# Nanobody variants against a helical site on a NIPSNAP protein

An aspartate on a helix, flanked by leucines and arginines, marks the site where a designed nanobody meets its target, a NIPSNAP domain-containing protein from Chloroflexota. All structures and effects on binding are computed predictions rather than measurements.

Target sequence: MIYELRTYWAHPGKIEALHHRFRSLTLDIFARRGMQVVGFWTPQPATPETGDLVYLMAFSDAAAKEIAWEGFRADPEWQAGKAASEVDGPLVAQIVSTLLEPTDYSPLR

Starting nanobody: QLQLVESGGGLVQAGGSMRLSCAASRNVEDISVGWHRQAPGKQRELVAKIAGDFIIYADSVKGRFTISRDNTKNTVYLQMNSLKVEDTAVYYCAARDIIEIPLYWGQGTQVTVSS

Co-folded model of the target and the binder:
Amino acid sequence: MIYELRTYWAHPGKIEALHHRFRSLTLDIFARRGMQVVGFWTPQPATPETGDLVYLMAFSDAAAKEIAWEGFRADPEWQAGKAASEVDGPLVAQIVSTLLEPTDYSPLR
Amino acid sequence: QLQLVESGGGLVQAGGSMRLSCAASRNVEDISVGWHRQAPGKQRELVAKIAGDFIIYADSVKGRFTISRDNTKNTVYLQMNSLKVEDTAVYYCAARDIIEIPLYWGQGTQVTVSS
Repeated sequence: MIYELRTYWAHPGKIEALHHRFRSLTLDIFARRGMQVVGFWTPQPATPETGDLVYLMAFSDAAAKEIAWEGFRADPEWQAGKAASEVDGPLVAQIVSTLLEPTDYSPLR
Repeated sequence: QLQLVESGGGLVQAGGSMRLSCAASRNVEDISVGWHRQAPGKQRELVAKIAGDFIIYADSVKGRFTISRDNTKNTVYLQMNSLKVEDTAVYYCAARDIIEIPLYWGQGTQVTVSS
């Protein structure tokens, strides 16, 4: 397995809308498309350096990750729902993605 | 475990109307509910979704179909008007408790639109 750590920064005033979108739209699409989520976390403390929301995805390999995200971005439910969630401006200011290979002592391998 | 029961399918003439119902087995305050359909030889596709503040329609059904929720009955409805032969499919209700990961599917209900 390979893992992708994603850190999001929301635009000012948009963090609750971002959480709502994950709960109400994004997780449905992940489930329907077989995209495995490991967990979601809020950095403590949340600062400009730590981000607002962190989550971890699992994929079989790096190629599977690229195919999965390509399918997600093209998904009509995502495109419609993103547009609906952003009528008052974009929610996400920045995303940082780090690809992770587990160590042999990791519980997640 | 969330269980879903679809009802209301059947045979209808083109131009007609039909209402589908999706009843959930759990009394949850917040669930995401979507209707999907699969015609023979085609991929399953989203028709409509209701999740909190989000209501989403596929382009092919906008203006003809309406999704709604009765929270007191934990039931989601799909009102289908101006039906076309191309709307013929098995319609599936899909739902997820918004604080859980698994997406649950109903068994499907057949909608057949005759010319």

Numbering is sequential along each chain and follows no antibody scheme. In the starting complex, that aspartate, target Asp28, forms salt bridges with binder Lys49 and Arg96 and a hydrogen bond with binder Ser32. Every mutation is made in the incumbent, the best nanobody so far, which stays in place unless a variant beats it.

## CDR3 and its neighboring loops

The first variant changes isoleucine 56 to leucine and arginine 96 to serine. Ile56, in CDR2, rests against target Ala80 and Gly81. Arg96, in CDR3, supplements its salt bridge by lying along target Leu27 and hydrogen-bonding to the backbone of target Arg23. The variant is predicted to engage the target less strongly than the incumbent. No reliable pose emerges; serine plausibly lacks the necessary reach and charge, though the mutations are not separated.

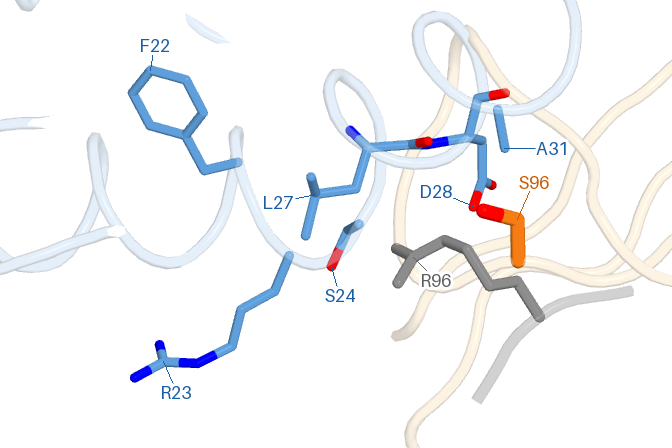
Arginine 96 to serine, overlaid on the incumbent's pose, with the old side chain gray, the new one orange and target residues, including Arg23, Leu27 and Asp28, blue. Throughout, dashed lines are the polar contacts of just the one model drawn; a bond that most other predictions lack is treated as absent in the text.

Isoleucine 101 to leucine and leucine 103 to tyrosine alter CDR3 where Ile101 grazes target Ala31 and Leu103 contacts target Ala31 and Arg32. Versus the incumbent, the pair is predicted to bind worse. Its placement is uncertain, leaving the cause unresolved.

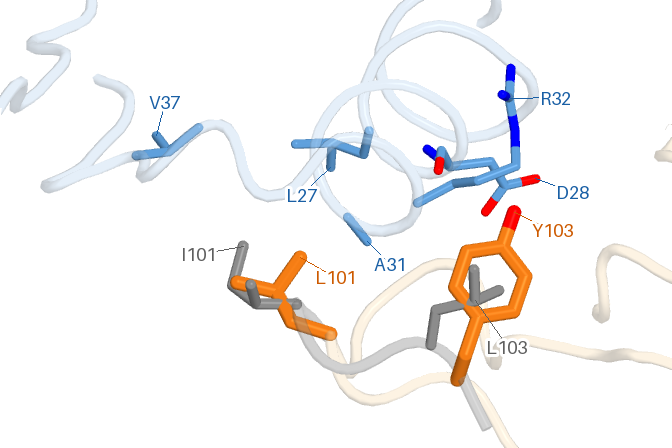
Isoleucine 101 to leucine and leucine 103 to tyrosine, near target Ala31 and Arg32.

Isoleucine 98 to leucine reshapes a CDR3 side chain that leans on target Arg23. Modeling suggests that this loosens binding. New contacts cannot be assigned, but with hydrophobicity preserved, branching may matter in this version of the loop.

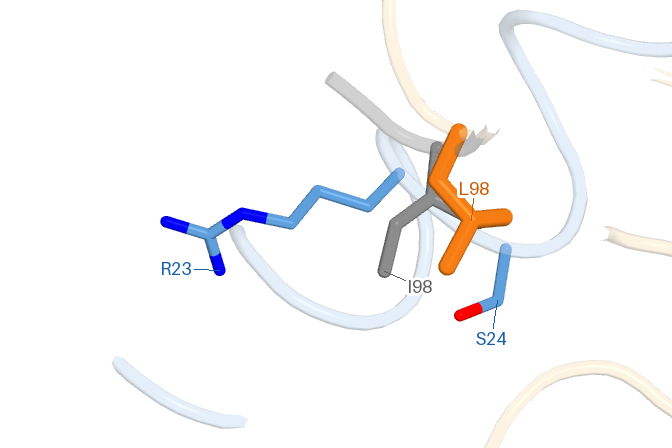
Isoleucine 98 to leucine, beside target Arg23 and Ser24.

Leucine 103 to histidine puts a polar ring at the contact with target Ala31 and Arg32. The variant is expected to engage less strongly than the incumbent. It has no dependable pose; histidine may suit alanine and the arginine's aliphatic stem less well than leucine does.

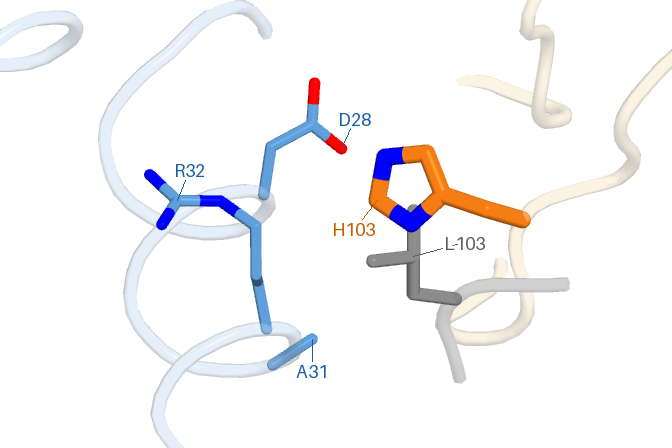
Leucine 103 to histidine, with target Asp28, Ala31 and Arg32.

Serine 32 to threonine, at CDR1's hydrogen bond to target Asp28, accompanies isoleucine 98 to leucine, beside target Arg23. Predicted binding is worse than the incumbent's. The geometry is unclear, and because Leu98 alone already fares worse, threonine's effect is unknown.

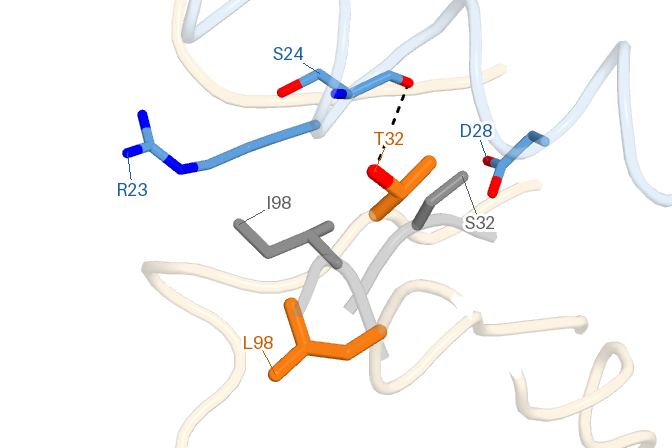
Serine 32 to threonine and isoleucine 98 to leucine, with target Arg23 and Asp28.

Isoleucine 56 to asparagine and arginine 96 to isoleucine replace the contact with target Ala80 and Gly81 and a salt bridge to target Asp28. The calculation suggests looser binding. No pose is well supported, but both mutations look mismatched: an amide faces a nonpolar patch, and a hydrocarbon faces a charge.

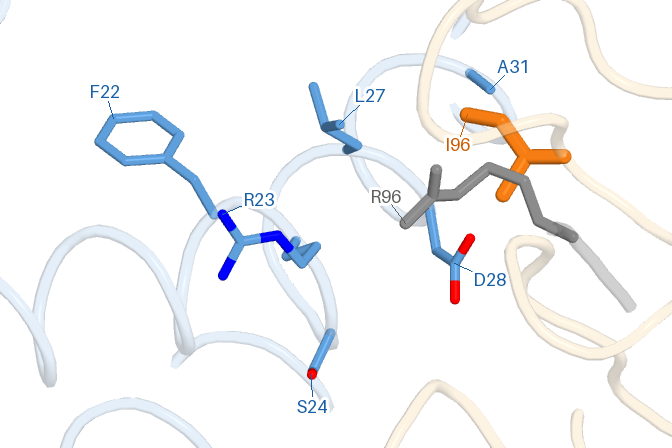
Arginine 96 to isoleucine, near target Arg23, Leu27 and Asp28.

## CDR2 and the surroundings of target Asp28

Valine 33 to isoleucine, at a CDR1 position without persistent target contact, comes with isoleucine 56 to leucine, against target Ala80 and Gly81. This variant is predicted to engage more strongly and becomes the incumbent, carrying both mutations forward. Leu56 keeps the same partners, while binder Phe54 loses contact with target Ser85. Either a better fit at position 56 or internal packing by Ile33 could explain the gain.

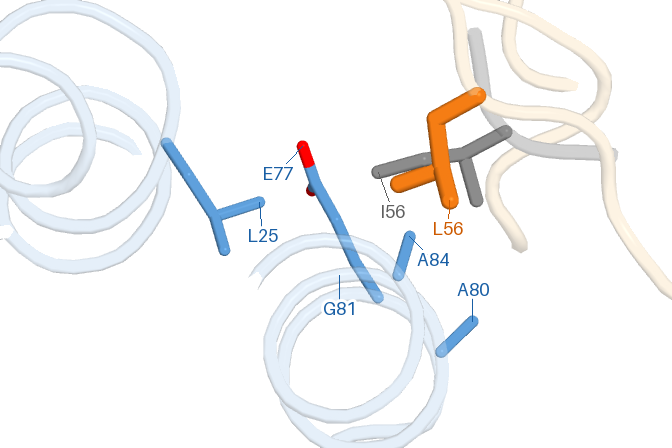
Isoleucine 56 to leucine, with target Glu77, Ala80 and Gly81.

Phenylalanine 54 to threonine and leucine 56 to alanine shrink the CDR2 side chains covering target His20, Ala80 and Gly81. Versus the incumbent, the pair is predicted to bind far worse. The nanobody cannot be placed reliably, plausibly because too much nonpolar surface is removed.

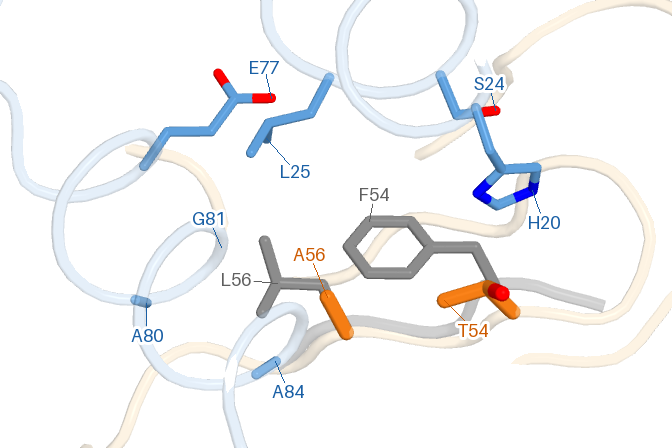
Phenylalanine 54 to threonine and leucine 56 to alanine, overlaid on the incumbent's pose near target His20, Ala80 and Gly81.

Serine 32 to methionine and isoleucine 98 to threonine change the partners of target Asp28 and Arg23, respectively. Modeling suggests much looser binding. The new contacts are undetermined, though methionine cannot reproduce serine's hydrogen bond and threonine offers less packing surface; either may contribute.

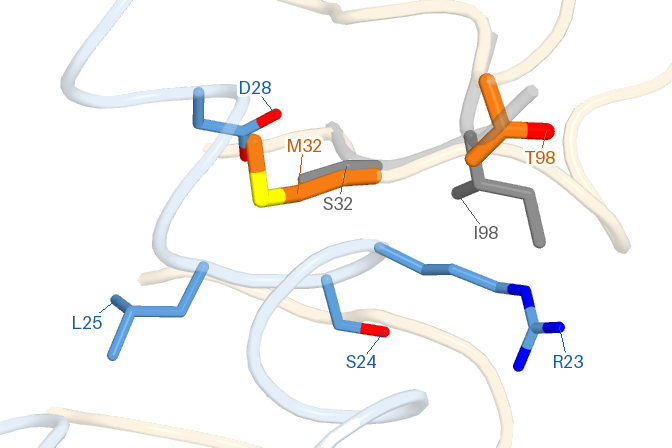
Serine 32 to methionine and isoleucine 98 to threonine, overlaid on the incumbent's pose near target Arg23 and Asp28.

Glutamate 100 to serine is paired with leucine 103 to tyrosine. In the incumbent, Glu100 has no lasting target contact and Leu103 touches target Arg32. The variant is expected to engage less strongly. Ser100 also finds no steady partner, and Tyr103 lies against target Asp28 and Ala31 instead of Arg32. That shift may be the cost, consistent with the earlier replacements of Leu103.

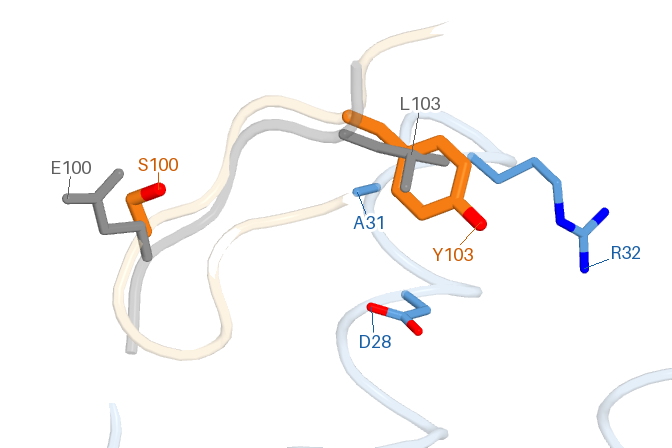
Glutamate 100 to serine and leucine 103 to tyrosine, with target Asp28, Ala31 and Arg32.

Phenylalanine 54 to leucine and arginine 96 to leucine replace the ring against target His20 and a charge paired with target Asp28. Computed binding is far worse than the incumbent's. No convincing pose remains; the missing salt bridge is a likely cause, although the ring may also matter.

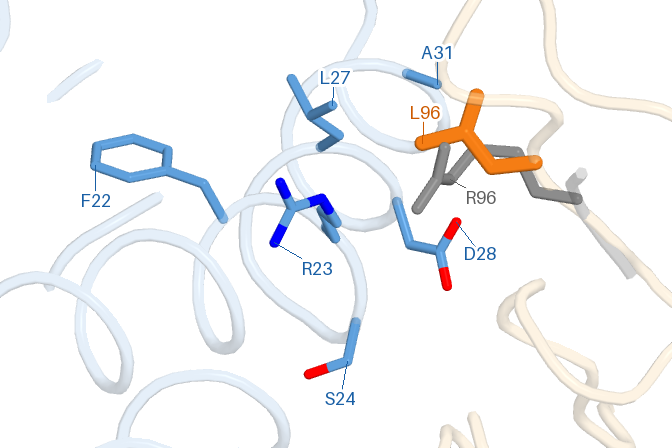
Arginine 96 to leucine, near target Arg23, Leu27 and Asp28.

Serine 32 to arginine, at the hydrogen bond to target Asp28, joins isoleucine 98 to threonine, at the contact with target Arg23. The prediction is much looser binding, with no settled orientation. Arginine complements aspartate in charge but may be too bulky here, and Thr98 could equally be responsible.

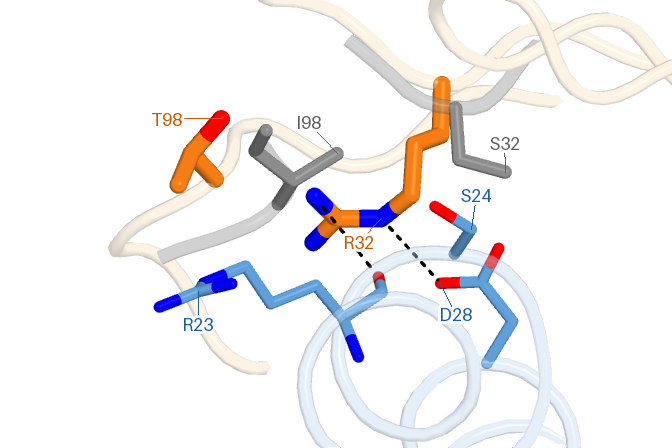
Serine 32 to arginine and isoleucine 98 to threonine, with target Arg23 and Asp28.

Arginine 96 to isoleucine and leucine 103 to glutamate alter the CDR3 partners of target Asp28 and Arg32. The variant is predicted to engage far less strongly than the incumbent. Its contacts are uncertain, but removing a positive charge and adding a negative one near Asp28 is probably unfavorable.

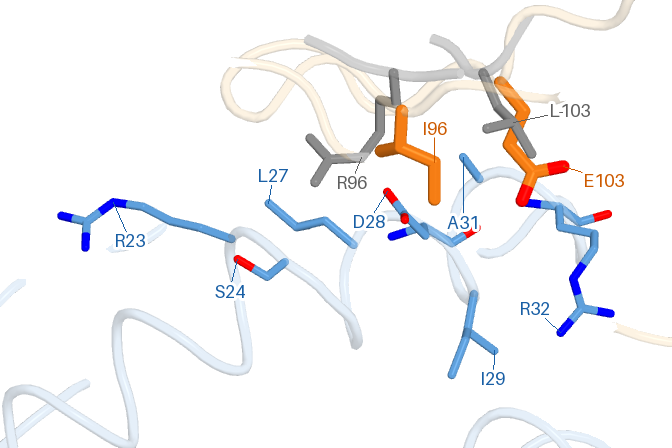
Arginine 96 to isoleucine and leucine 103 to glutamate, overlaid on the incumbent's pose near target Asp28 and Arg32.

## CDR2 and CDR1 beside the contact surface

Glycine 52 to aspartate adds a charged side chain at a CDR2 position with no stable target contact. Versus the incumbent, it is predicted to bind far worse. No trustworthy pose is available to explain this; the loop may need glycine's small size or backbone freedom.

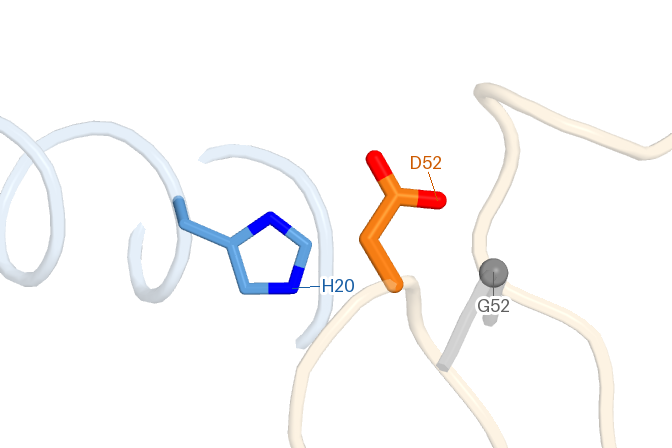
Glycine 52 to aspartate, near target His20.

Isoleucine 31 to leucine changes a CDR1 residue that likewise lacks a regular target partner. The modeled complex suggests much tighter binding, and the variant becomes the incumbent. Leu31 still makes no steady contact, but binder Ile101 now meets target Leu27. The effect is probably indirect, perhaps through loop packing.

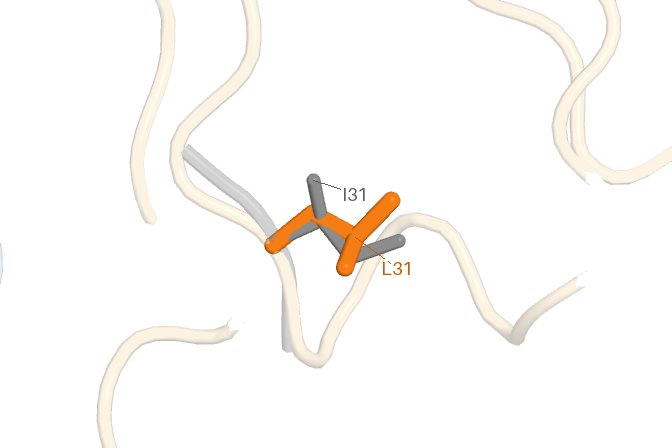
Isoleucine 31 to leucine, with no target residue close enough to be drawn.

## CDR3 along target Arg23

Isoleucine 98 to leucine now comes with isoleucine 99 to arginine. In the incumbent, Ile98 only brushes target Arg23, and Ile99 has no consistent target contact. The variant is predicted to engage more strongly, and both mutations pass into the incumbent. Leu98 settles against Arg23, Arg99 finds no steady partner, and binder Phe54 gains contact with target Ser24. Because Leu98 alone fares worse in the starting design, the gain may reflect Arg99 or the mutations accumulated since.

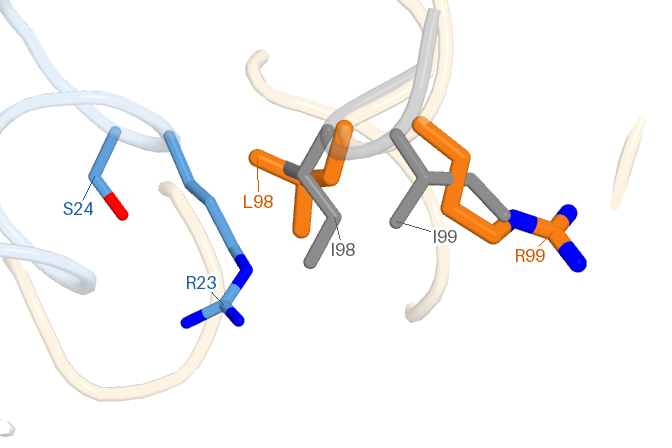
Isoleucine 98 to leucine and isoleucine 99 to arginine, with target Arg23 and Ser24.

Arginine 96 to tyrosine replaces the side chain spanning target Leu27, Asp28 and the Arg23 backbone. Versus the incumbent, it is predicted to bind far worse. No pose is secure, and this lone mutation supports the inference that arginine's charge and reach matter here.

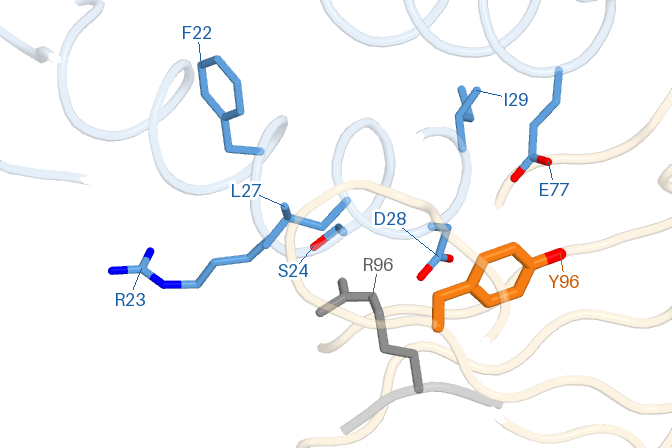
Arginine 96 to tyrosine, overlaid on the incumbent's pose near target Arg23, Leu27 and Asp28.

## The whole interface

The best design carries Leu31, Ile33, Leu56, Leu98 and Arg99. Its interface is modeled with confidence, and its predicted binding is far better than the starting nanobody's.

Final nanobody: QLQLVESGGGLVQAGGSMRLSCAASRNVEDLSIGWHRQAPGKQRELVAKIAGDFILYADSVKGRFTISRDNTKNTVYLQMNSLKVEDTAVYYCAARDLREIPLYWGQGTQVTVSS

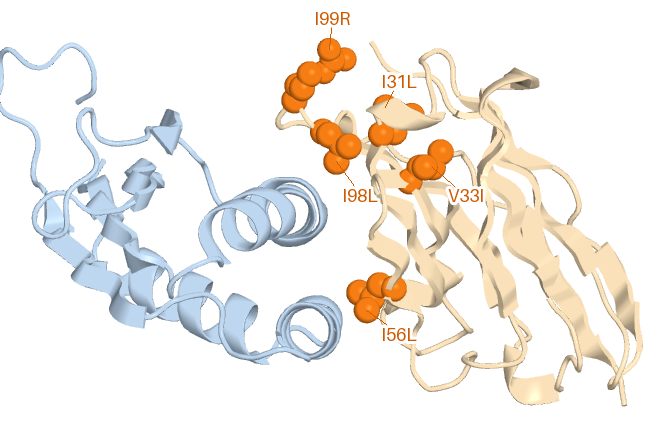
The final complex, with the target pale blue, the binder pale orange and side chains that differ from the start as orange spheres.

The predictions favor a polar center around target Asp28, with arginine at binder position 96 and a small hydroxyl side chain at 32, although Ser32 is never varied alone. Binder Lys49, which is untested, forms salt bridges with target Asp28 and Glu77.

Around this center they favor nonpolar binder side chains: Phe54 against target His20, Ser24 and Leu25; Leu56 against Ala80 and Gly81; Ile101 against Leu27; and Leu103 against Ala31 and Arg32. Position 98 meets target Arg23 with isoleucine or leucine, depending on context. Outside the contacts, they favor leucine at binder position 31 and glycine at 52. They argue against replacing Arg96, putting polar rings at 103 or aspartate at 52, and, on evidence from paired mutations only, shrinking Phe54 and Leu56.